# Designing a nanobody against a Nif11 domain

How can a binder grip a surface where carboxylates crowd against greasy side chains and positive charges? Burying a charge without a partner is costly, yet nonpolar patches favor being covered. This is the problem posed by a largely helical site on the Nif11 domain-containing protein of Enhygromyxa salina. All structures and outcomes here come from a prediction model, and none is a laboratory measurement.

The target sequence, possibly one domain of the protein: MGRLDATILADALEYLDHNESGLALEVLAEKLCDEGVTVASAECDRFEEIAVGMGLPKERFQFLRKQVAEGGSG

The starting nanobody (VHH): QVKLEESGGGLVQAGGSLRLSCAASGSTFSIMGMGWFRQAPGKEREFVADIMLKHGYTYYADSVKGRFTIYRDNYKNTVYLQMNSLKPEDTAVYYCNARDRELLEEYWGQGTQVTVSS

This is the structural model for those sequences.
């Protein structure tokens, strides 16, 4: 399964949240999709929460939910 | 720099259709996503549709799902918004948006007016 250590992703998201780097958040999300990284539903929720806090449309990050429950690159 | 140019807006009767175009020009190599927002008078700008150019994933606001379709031209950084079954509440200025992954910059067009008469 193509999964990151949960603490690595959580740390990156916390950094981006504190630094209000909305385009960097989108780049991270695109890279997770590029690499076929499996994400948890809670991690997708976190992306959307951070996006809303930055004034970004949460829908821009909903593609990550296609990486949930698939179990790997395919 | 990237410049976005919208076109295709106009006046249409309810139930009608329009197609908006957004052409990106300039240093467009690393644009990662393009989309559409709209703003009606006295309201906040709201998300309409987005496309992730590399993977082709598309998203829509709930209010337009099933009626609007976003798609791209593979030869140019141009995206289209096909708007069908238009309603008076779709009346707004529609803005194109683009995001560059390398420069970490966001670009907006000047907007194009869509007016749907009842």
């Amino acid at each position: 399964m193509g999964r990151l250590d949960a603490t690595i992703l959580a740390d990156a998201l916390e950094y981006l949240d504190h630094n209000e780097s909305g385009l960097a958040l989108e780049v991270l999300a695109e890279k997770l999709c590029d690499e076929g990284v499996t994400v948890a539903s809670a991690e997708c929720d976190r992306f959307e929460e951070i996006a809303v806090g930055m004034g970004l449309p949460k829908e821009r990050f909903q593609f990550l939910r296609k990486q949930v429950a698939e179990g790997g690159s395919g | 720099q990237v410049k976005l140019e919208e076109s295709g807006g106009g006046l249409v009767q309810a139930g009608g259709s329009l197609r908006l175009s957004c052409a990106a020009s300039g240093s467009t190599f690393s644009i990662m996503g393009m989309g559409w927002f709209r703003q009606a008078p006295g309201k906040e700008r709201e998300f309409v549709a987005d496309i992730m150019l590399k993977h082709g994933y598309t998203y829509y606001a709930d209010s337009v799902k099933g009626r609007f379709t976003i798609y791209r031209d593979n030869y140019k950084n141009t995206v289209y918004l096909q708007m069908n079954s238009l309603k008076p509440e779709d009346t707004a200025v529609y803005y194109c948006n683009a995001r560059d992954r390398e420069l970490l910059e966001e670009y907006w067009g000047q907007g194009t007016q869509v007016t749907v008469s009842s």

Residues are numbered sequentially along each chain, not by an antibody scheme. Each design makes a replacement in the nanobody and is compared with the current lead, initially the starting sequence.

## The helix from target L23 to D34

What does M32H do in CDR1, where methionine lies against target E26 and V27? The design is expected to be a weaker binder, and the model cannot place it with confidence. A rigid, polar ring may fit beside V27 less well than a flexible, nonpolar chain.

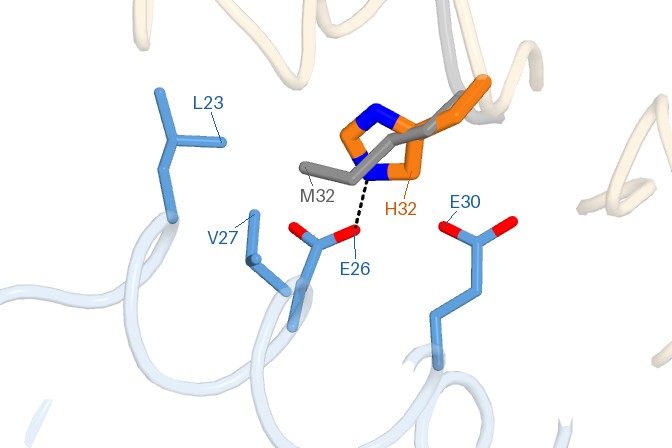
M32H near target L23, E26, V27 and E30, with the old side chain in gray, the new one in orange and target residues in blue. Throughout, dashed lines are the polar contacts of just the one model drawn; the discussion ignores those that don't recur across predictions.

Does E105Q matter in CDR3, where glutamate only grazes target L23? The modelled interface is essentially unchanged. Glutamine is just as peripheral, so the charge here probably contributes little.

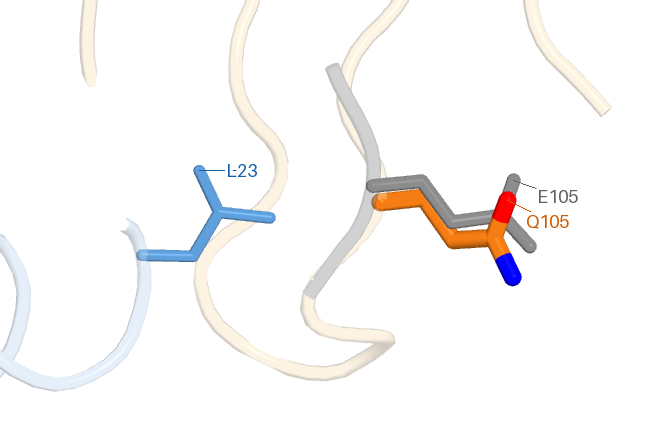
E105Q beside target L23.

What about K54R, at a CDR2 lysine that rests on target D34 and forms a salt bridge with it? Predicted binding stays about the same. Arginine keeps both interactions, suggesting that either positive side chain can serve.

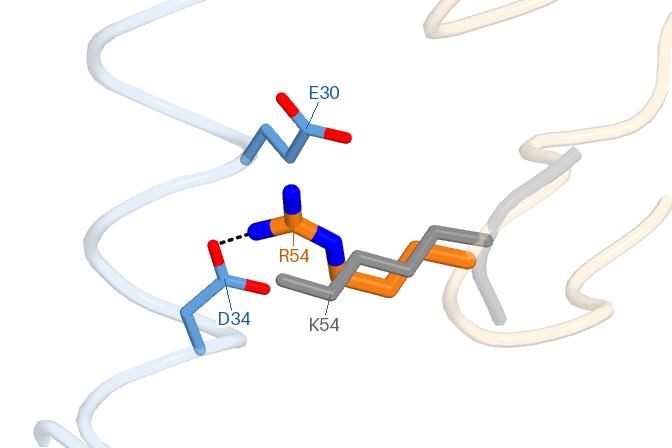
K54R with target E30 and D34.

What follows from L104G, which removes a CDR3 side chain lying against target L23? The modelled interface deteriorates, and no dependable binding arrangement emerges. Glycine cannot supply the hydrophobic contact between leucines, and it may also loosen the loop.

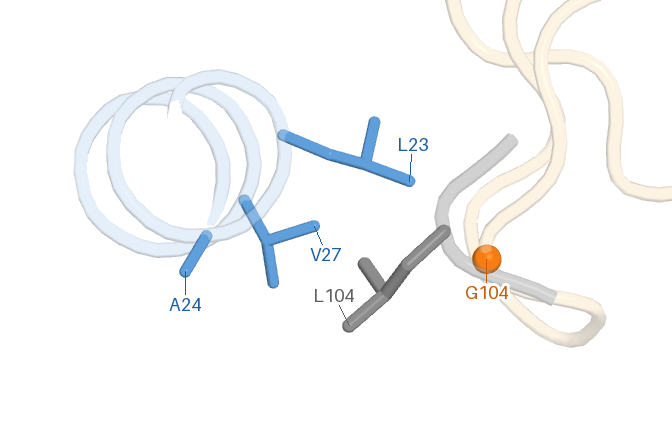
L104G with target L23, A24 and V27.

How does R99N fare? This CDR3 arginine touches target L23, E26 and R60, forming a salt bridge with E26 despite the nearby like charge of R60. A weaker binder is expected, and its position on the target is uncertain. Asparagine is polar, but presumably lacks the reach and charge to pair with E26.

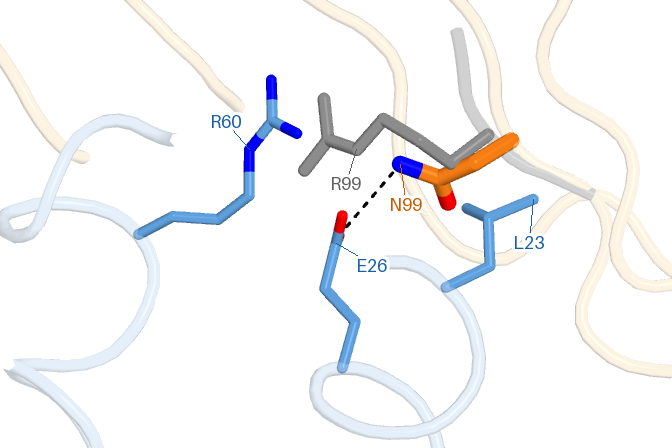
R99N among target L23, E26 and R60.

## The flanks, at target Q62 and E30

What happens with Y59V in CDR2? The tyrosine contacts target E59, Q62 and F63 and hydrogen bonds to the F63 backbone. The modelled interface improves, making this design the current lead. Valine keeps E59 and Q62 but gives up F63, while binder E106 loses touch with target L23. These losses do not explain the gain, though a compact side chain may sit more easily against this helix.

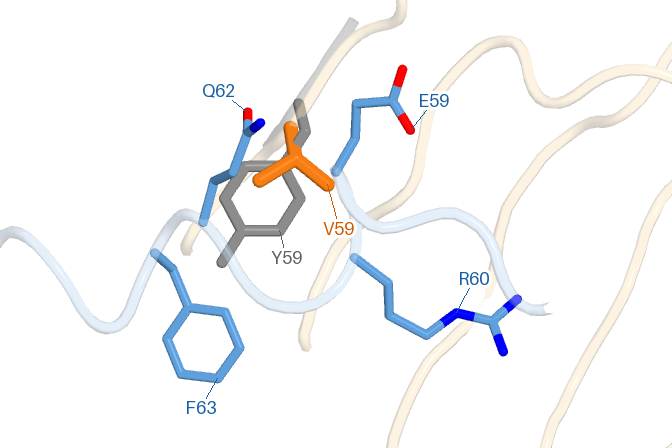
Y59V with target E59, R60, Q62 and F63.

What does R101K change, given that this CDR3 arginine forms a salt bridge with target E30? The modelled interface holds level. Lysine makes the same bridge, so arginine's particular shape seems unnecessary.

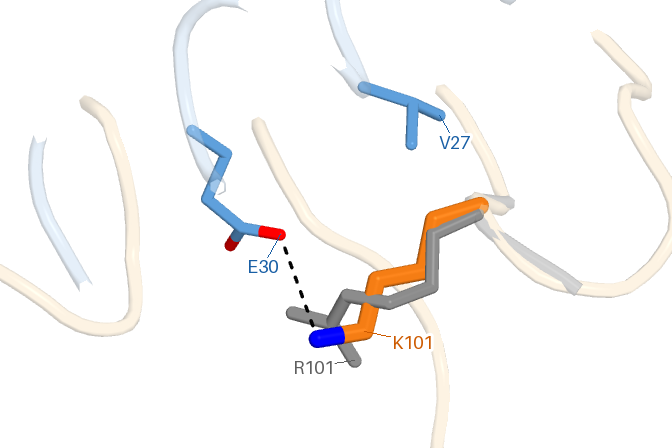
R101K near target V27 and E30.

And H55V, where the CDR2 histidine touches target C33 and D34 and hydrogen bonds to D34? Expected binding is much as before, so H55 stays. Valine retains only C33. Elsewhere, binder M32 reaches target E30, M52 reaches E26 and Y57 hydrogen bonds to Q67. Binder D50 loses its salt bridge with target R60, and V59 leaves target E59. The gains and losses may roughly cancel.

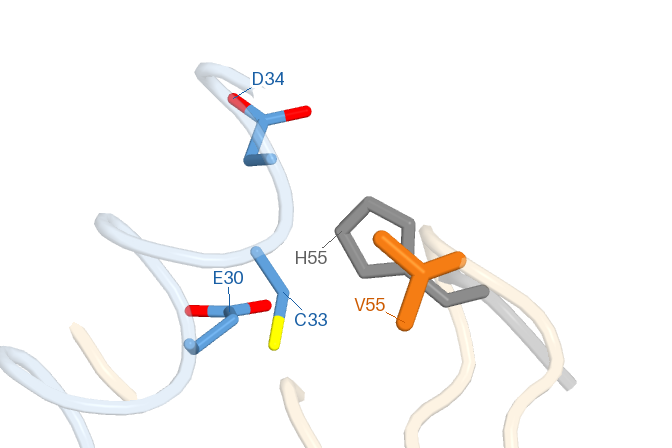
H55V with target E30, C33 and D34.

## Between target E26 and R60

What is the effect of G33Q, at a CDR1 glycine that just brushes target E26? The design is expected to be a weaker binder and has no well-defined docking position. There may be no room for glutamine, or the loop may need glycine's backbone freedom.

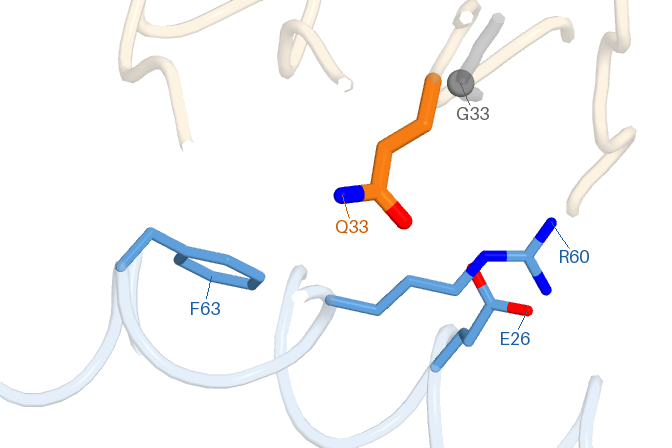
G33Q near target E26, R60 and F63.

How does the nonpolar replacement R99L behave? In the current lead, the arginine leans on target L23 and R60 and pairs with E26. The modelled interface deteriorates sharply, leaving no trustworthy placement. Leucine removes the repulsion from R60, but losing the partner for E26 apparently matters much more.

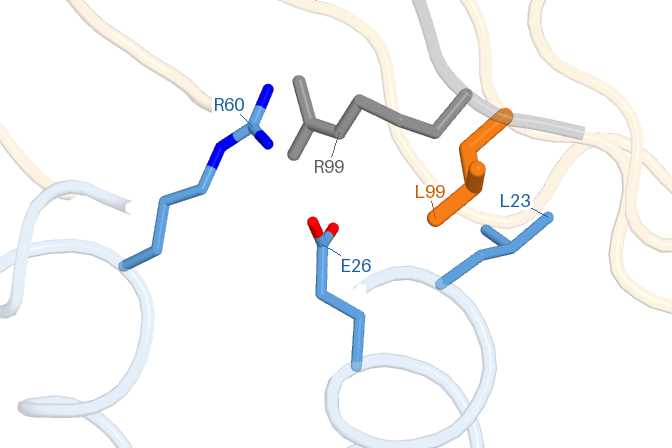
R99L with target L23, E26 and R60.

What if R99G removes that side chain, which spans target L23, E26 and R60? A far weaker binder is expected, and the model settles on no reliable complex. Glycine offers neither charge nor packing surface, and probably leaves a gap.

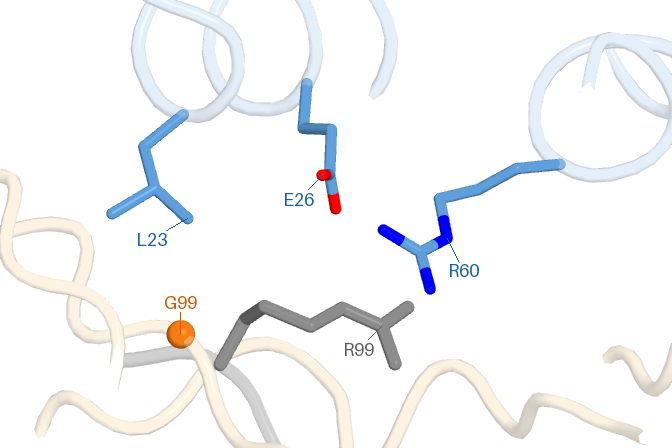
R99G beside target L23, E26 and R60.

How does an aromatic ring fare among the same target residues in R99Y? Here too the modelled interface deteriorates greatly, and the binding geometry is unresolved. Polar, aliphatic, minimal and aromatic replacements all fall short, which suggests a need for a long, positive side chain reaching E26.

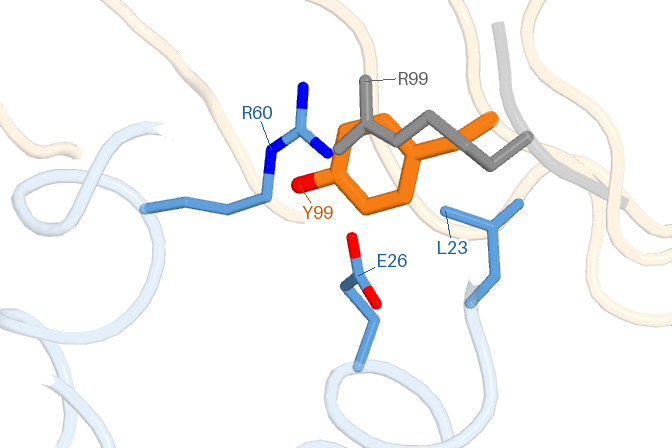
R99Y facing target L23, E26 and R60.

## CDR1 and CDR2 across the helices

With V59 in place, what does K54R do to the lysine's contact and salt bridge with target D34? Predicted binding again hardly moves, and both interactions persist. Binder H55 gains a hydrogen bond to the D34 backbone, while binder D50 loses its bridge to target R60. The two positive residues still look interchangeable.

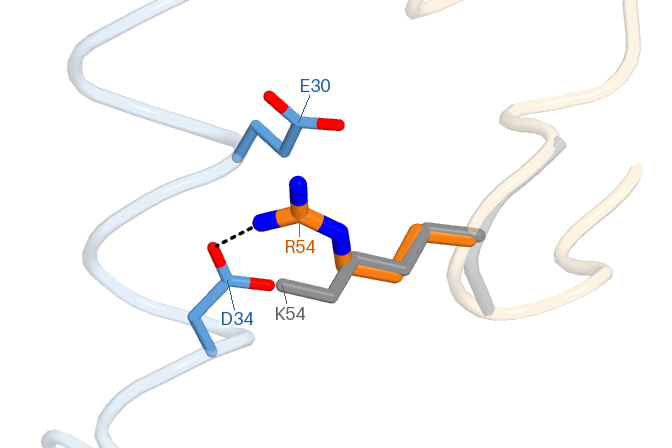
K54R near target E30 and D34.

What comes of M32F, replacing the methionine that covers target E26 and V27? The design is expected to be a weaker binder. Phenylalanine keeps those contacts and adds E30, and target R60 gains a contact with binder F37 and a salt bridge with E106. However, the binder's D50 bridge to R60 and H55 hydrogen bond to D34 disappear. Together with M32H, this suggests that rigid rings fit poorly here, even when they touch more of the target.

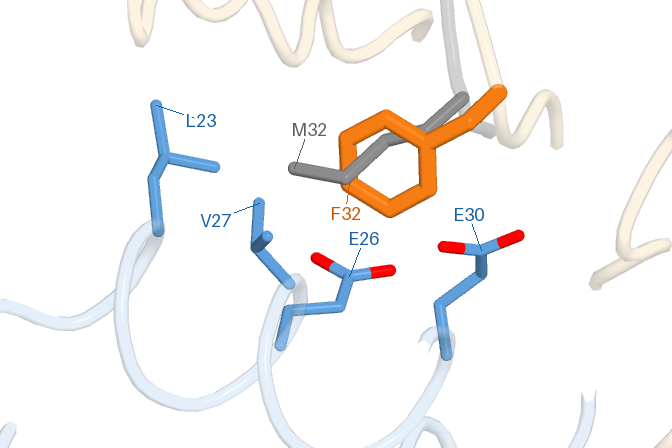
M32F with target L23, E26, V27 and E30.

What about Y57I in CDR2, where tyrosine lies on target F63 and K66? The modelled interface neither improves nor deteriorates appreciably, so Y57 stays. Isoleucine keeps only F63, binder M32 picks up target L23, and binder N97 loses its hydrogen bond to target R60. Nonpolar cover for F63 may be enough at this position.

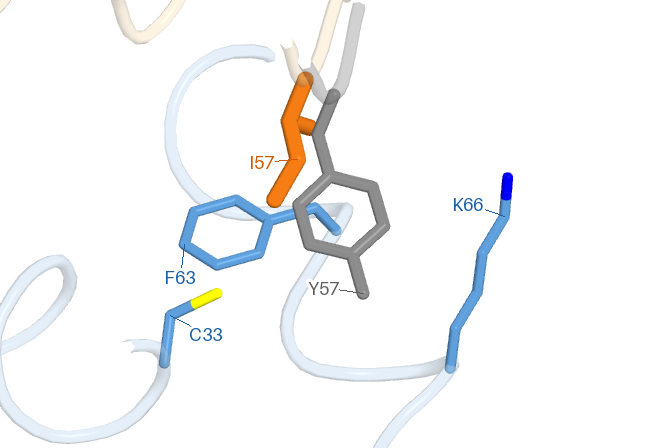
Y57I near target C33, F63 and K66.

What does M52R do in CDR2, where methionine touches target E30 and F63? The design is expected to be a stronger binder and becomes the current lead, carrying Y59V/M52R. Arginine stays against F63, touches E26 and forms salt bridges with E26 and E30. Binder M32 also reaches E30, and E106 takes over from D50 as the binder's partner for target R60. Arginine probably suits this spot because it preserves the packing while adding a charged tip for the glutamates.

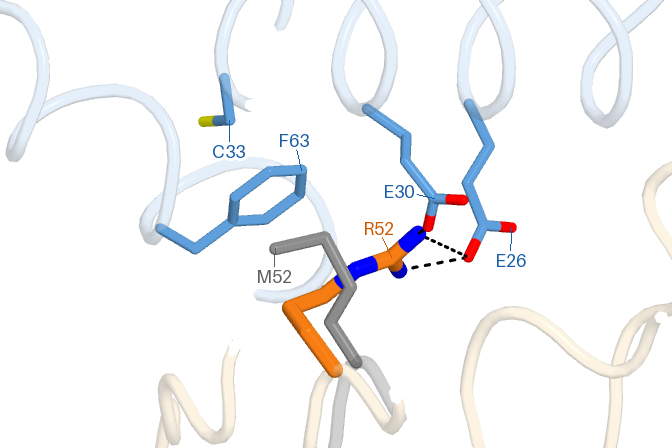
M52R among target E26, E30, C33 and F63.

## The rim, near target L23 and D34

Does E105Q act differently in this lead, where glutamate still only skims target L23? Expected binding is about level. Glutamine makes the same glancing contact, consistent with a position largely outside the interface.

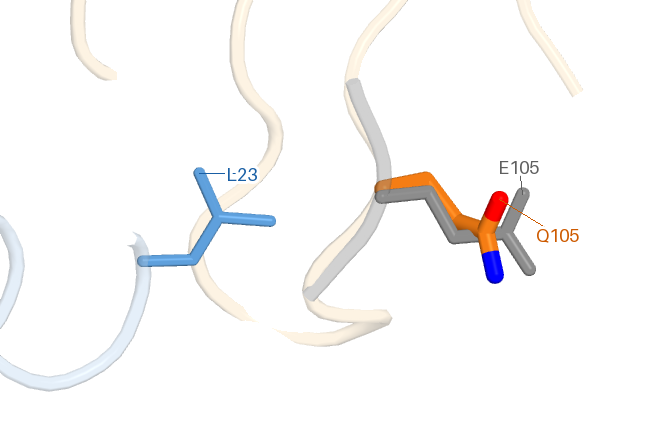
E105Q next to target L23.

How does R101K fare now that binder R101 shares target E30 with R52? The modelled interface shows no clear change, and R101 is kept. This time lysine makes no salt bridge and merely brushes target V27 and D34. R52 may satisfy E30 well enough to make the R101 bridge dispensable.

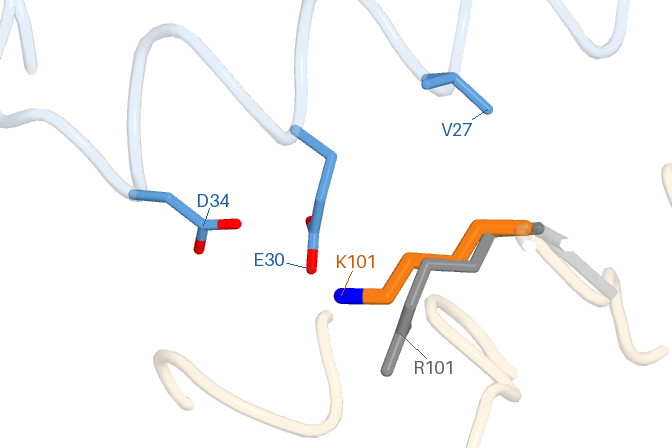
R101K with target V27, E30 and D34.

What does H55T do to the histidine's contacts with target C33 and D34, including the hydrogen bond to D34? The modelled interface improves, and this design becomes the current lead. Threonine has no persistent target contact, but binder Y57 now reaches target Q62, and binder D50 no longer sits close to the like charge of target E26. Easing that repulsion may help, though the cause is uncertain. Both this replacement and H55V suggest that the histidine's hydrogen bond is expendable.

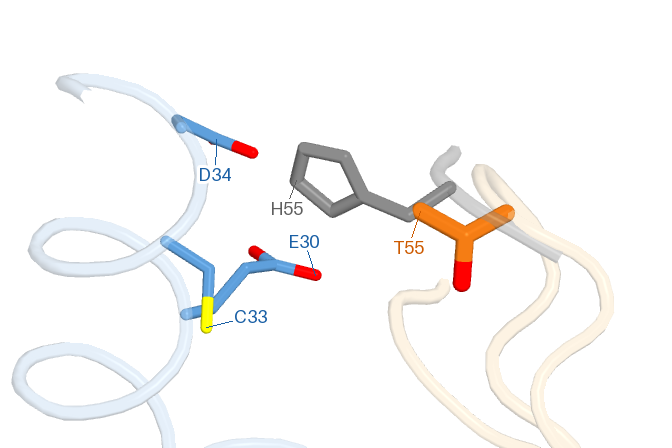
H55T near target E30, C33 and D34.

## The whole interface

The best design overall carries Y59V/M52R/H55T, all in CDR2. It is expected to be a far stronger binder than the starting nanobody, although confidence in its modelled interface is only moderate.

Its sequence: QVKLEESGGGLVQAGGSLRLSCAASGSTFSIMGMGWFRQAPGKEREFVADIRLKTGYTVYADSVKGRFTIYRDNYKNTVYLQMNSLKPEDTAVYYCNARDRELLEEYWGQGTQVTVSS

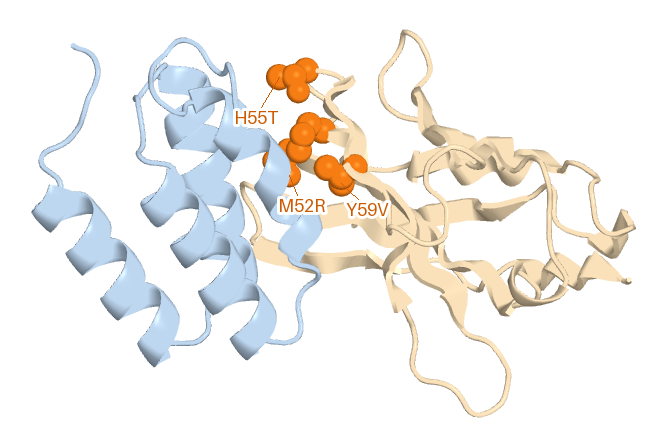
The final complex, with the target in pale blue, the binder in pale orange and the side chains that differ from the start as orange spheres.

What does this target want from a binder? The predictions favor positive side chains along its acidic helix, above all R99 for target E26 and R52 for E26 and E30. Either lysine or arginine serves at binder position 54, opposite D34, and at 101, near E30.

Around these charges, the predictions favor flexible M32 over target V27, L104 against L23, and tyrosine or isoleucine at 57 against F63. Compact V59 and small, polar T55 are preferred to the original rings. In the model, framework F37 and F47 cover target P57 and binder E106 pairs with target R60, but no replacement tests those roles.

The predictions argue against an uncharged residue at binder position 99, a ring at 32, glutamine in place of G33 and glycine in place of L104. They also caution against adding contacts for their own sake, since a well-placed charge or a smaller side chain can do more for the modelled interface.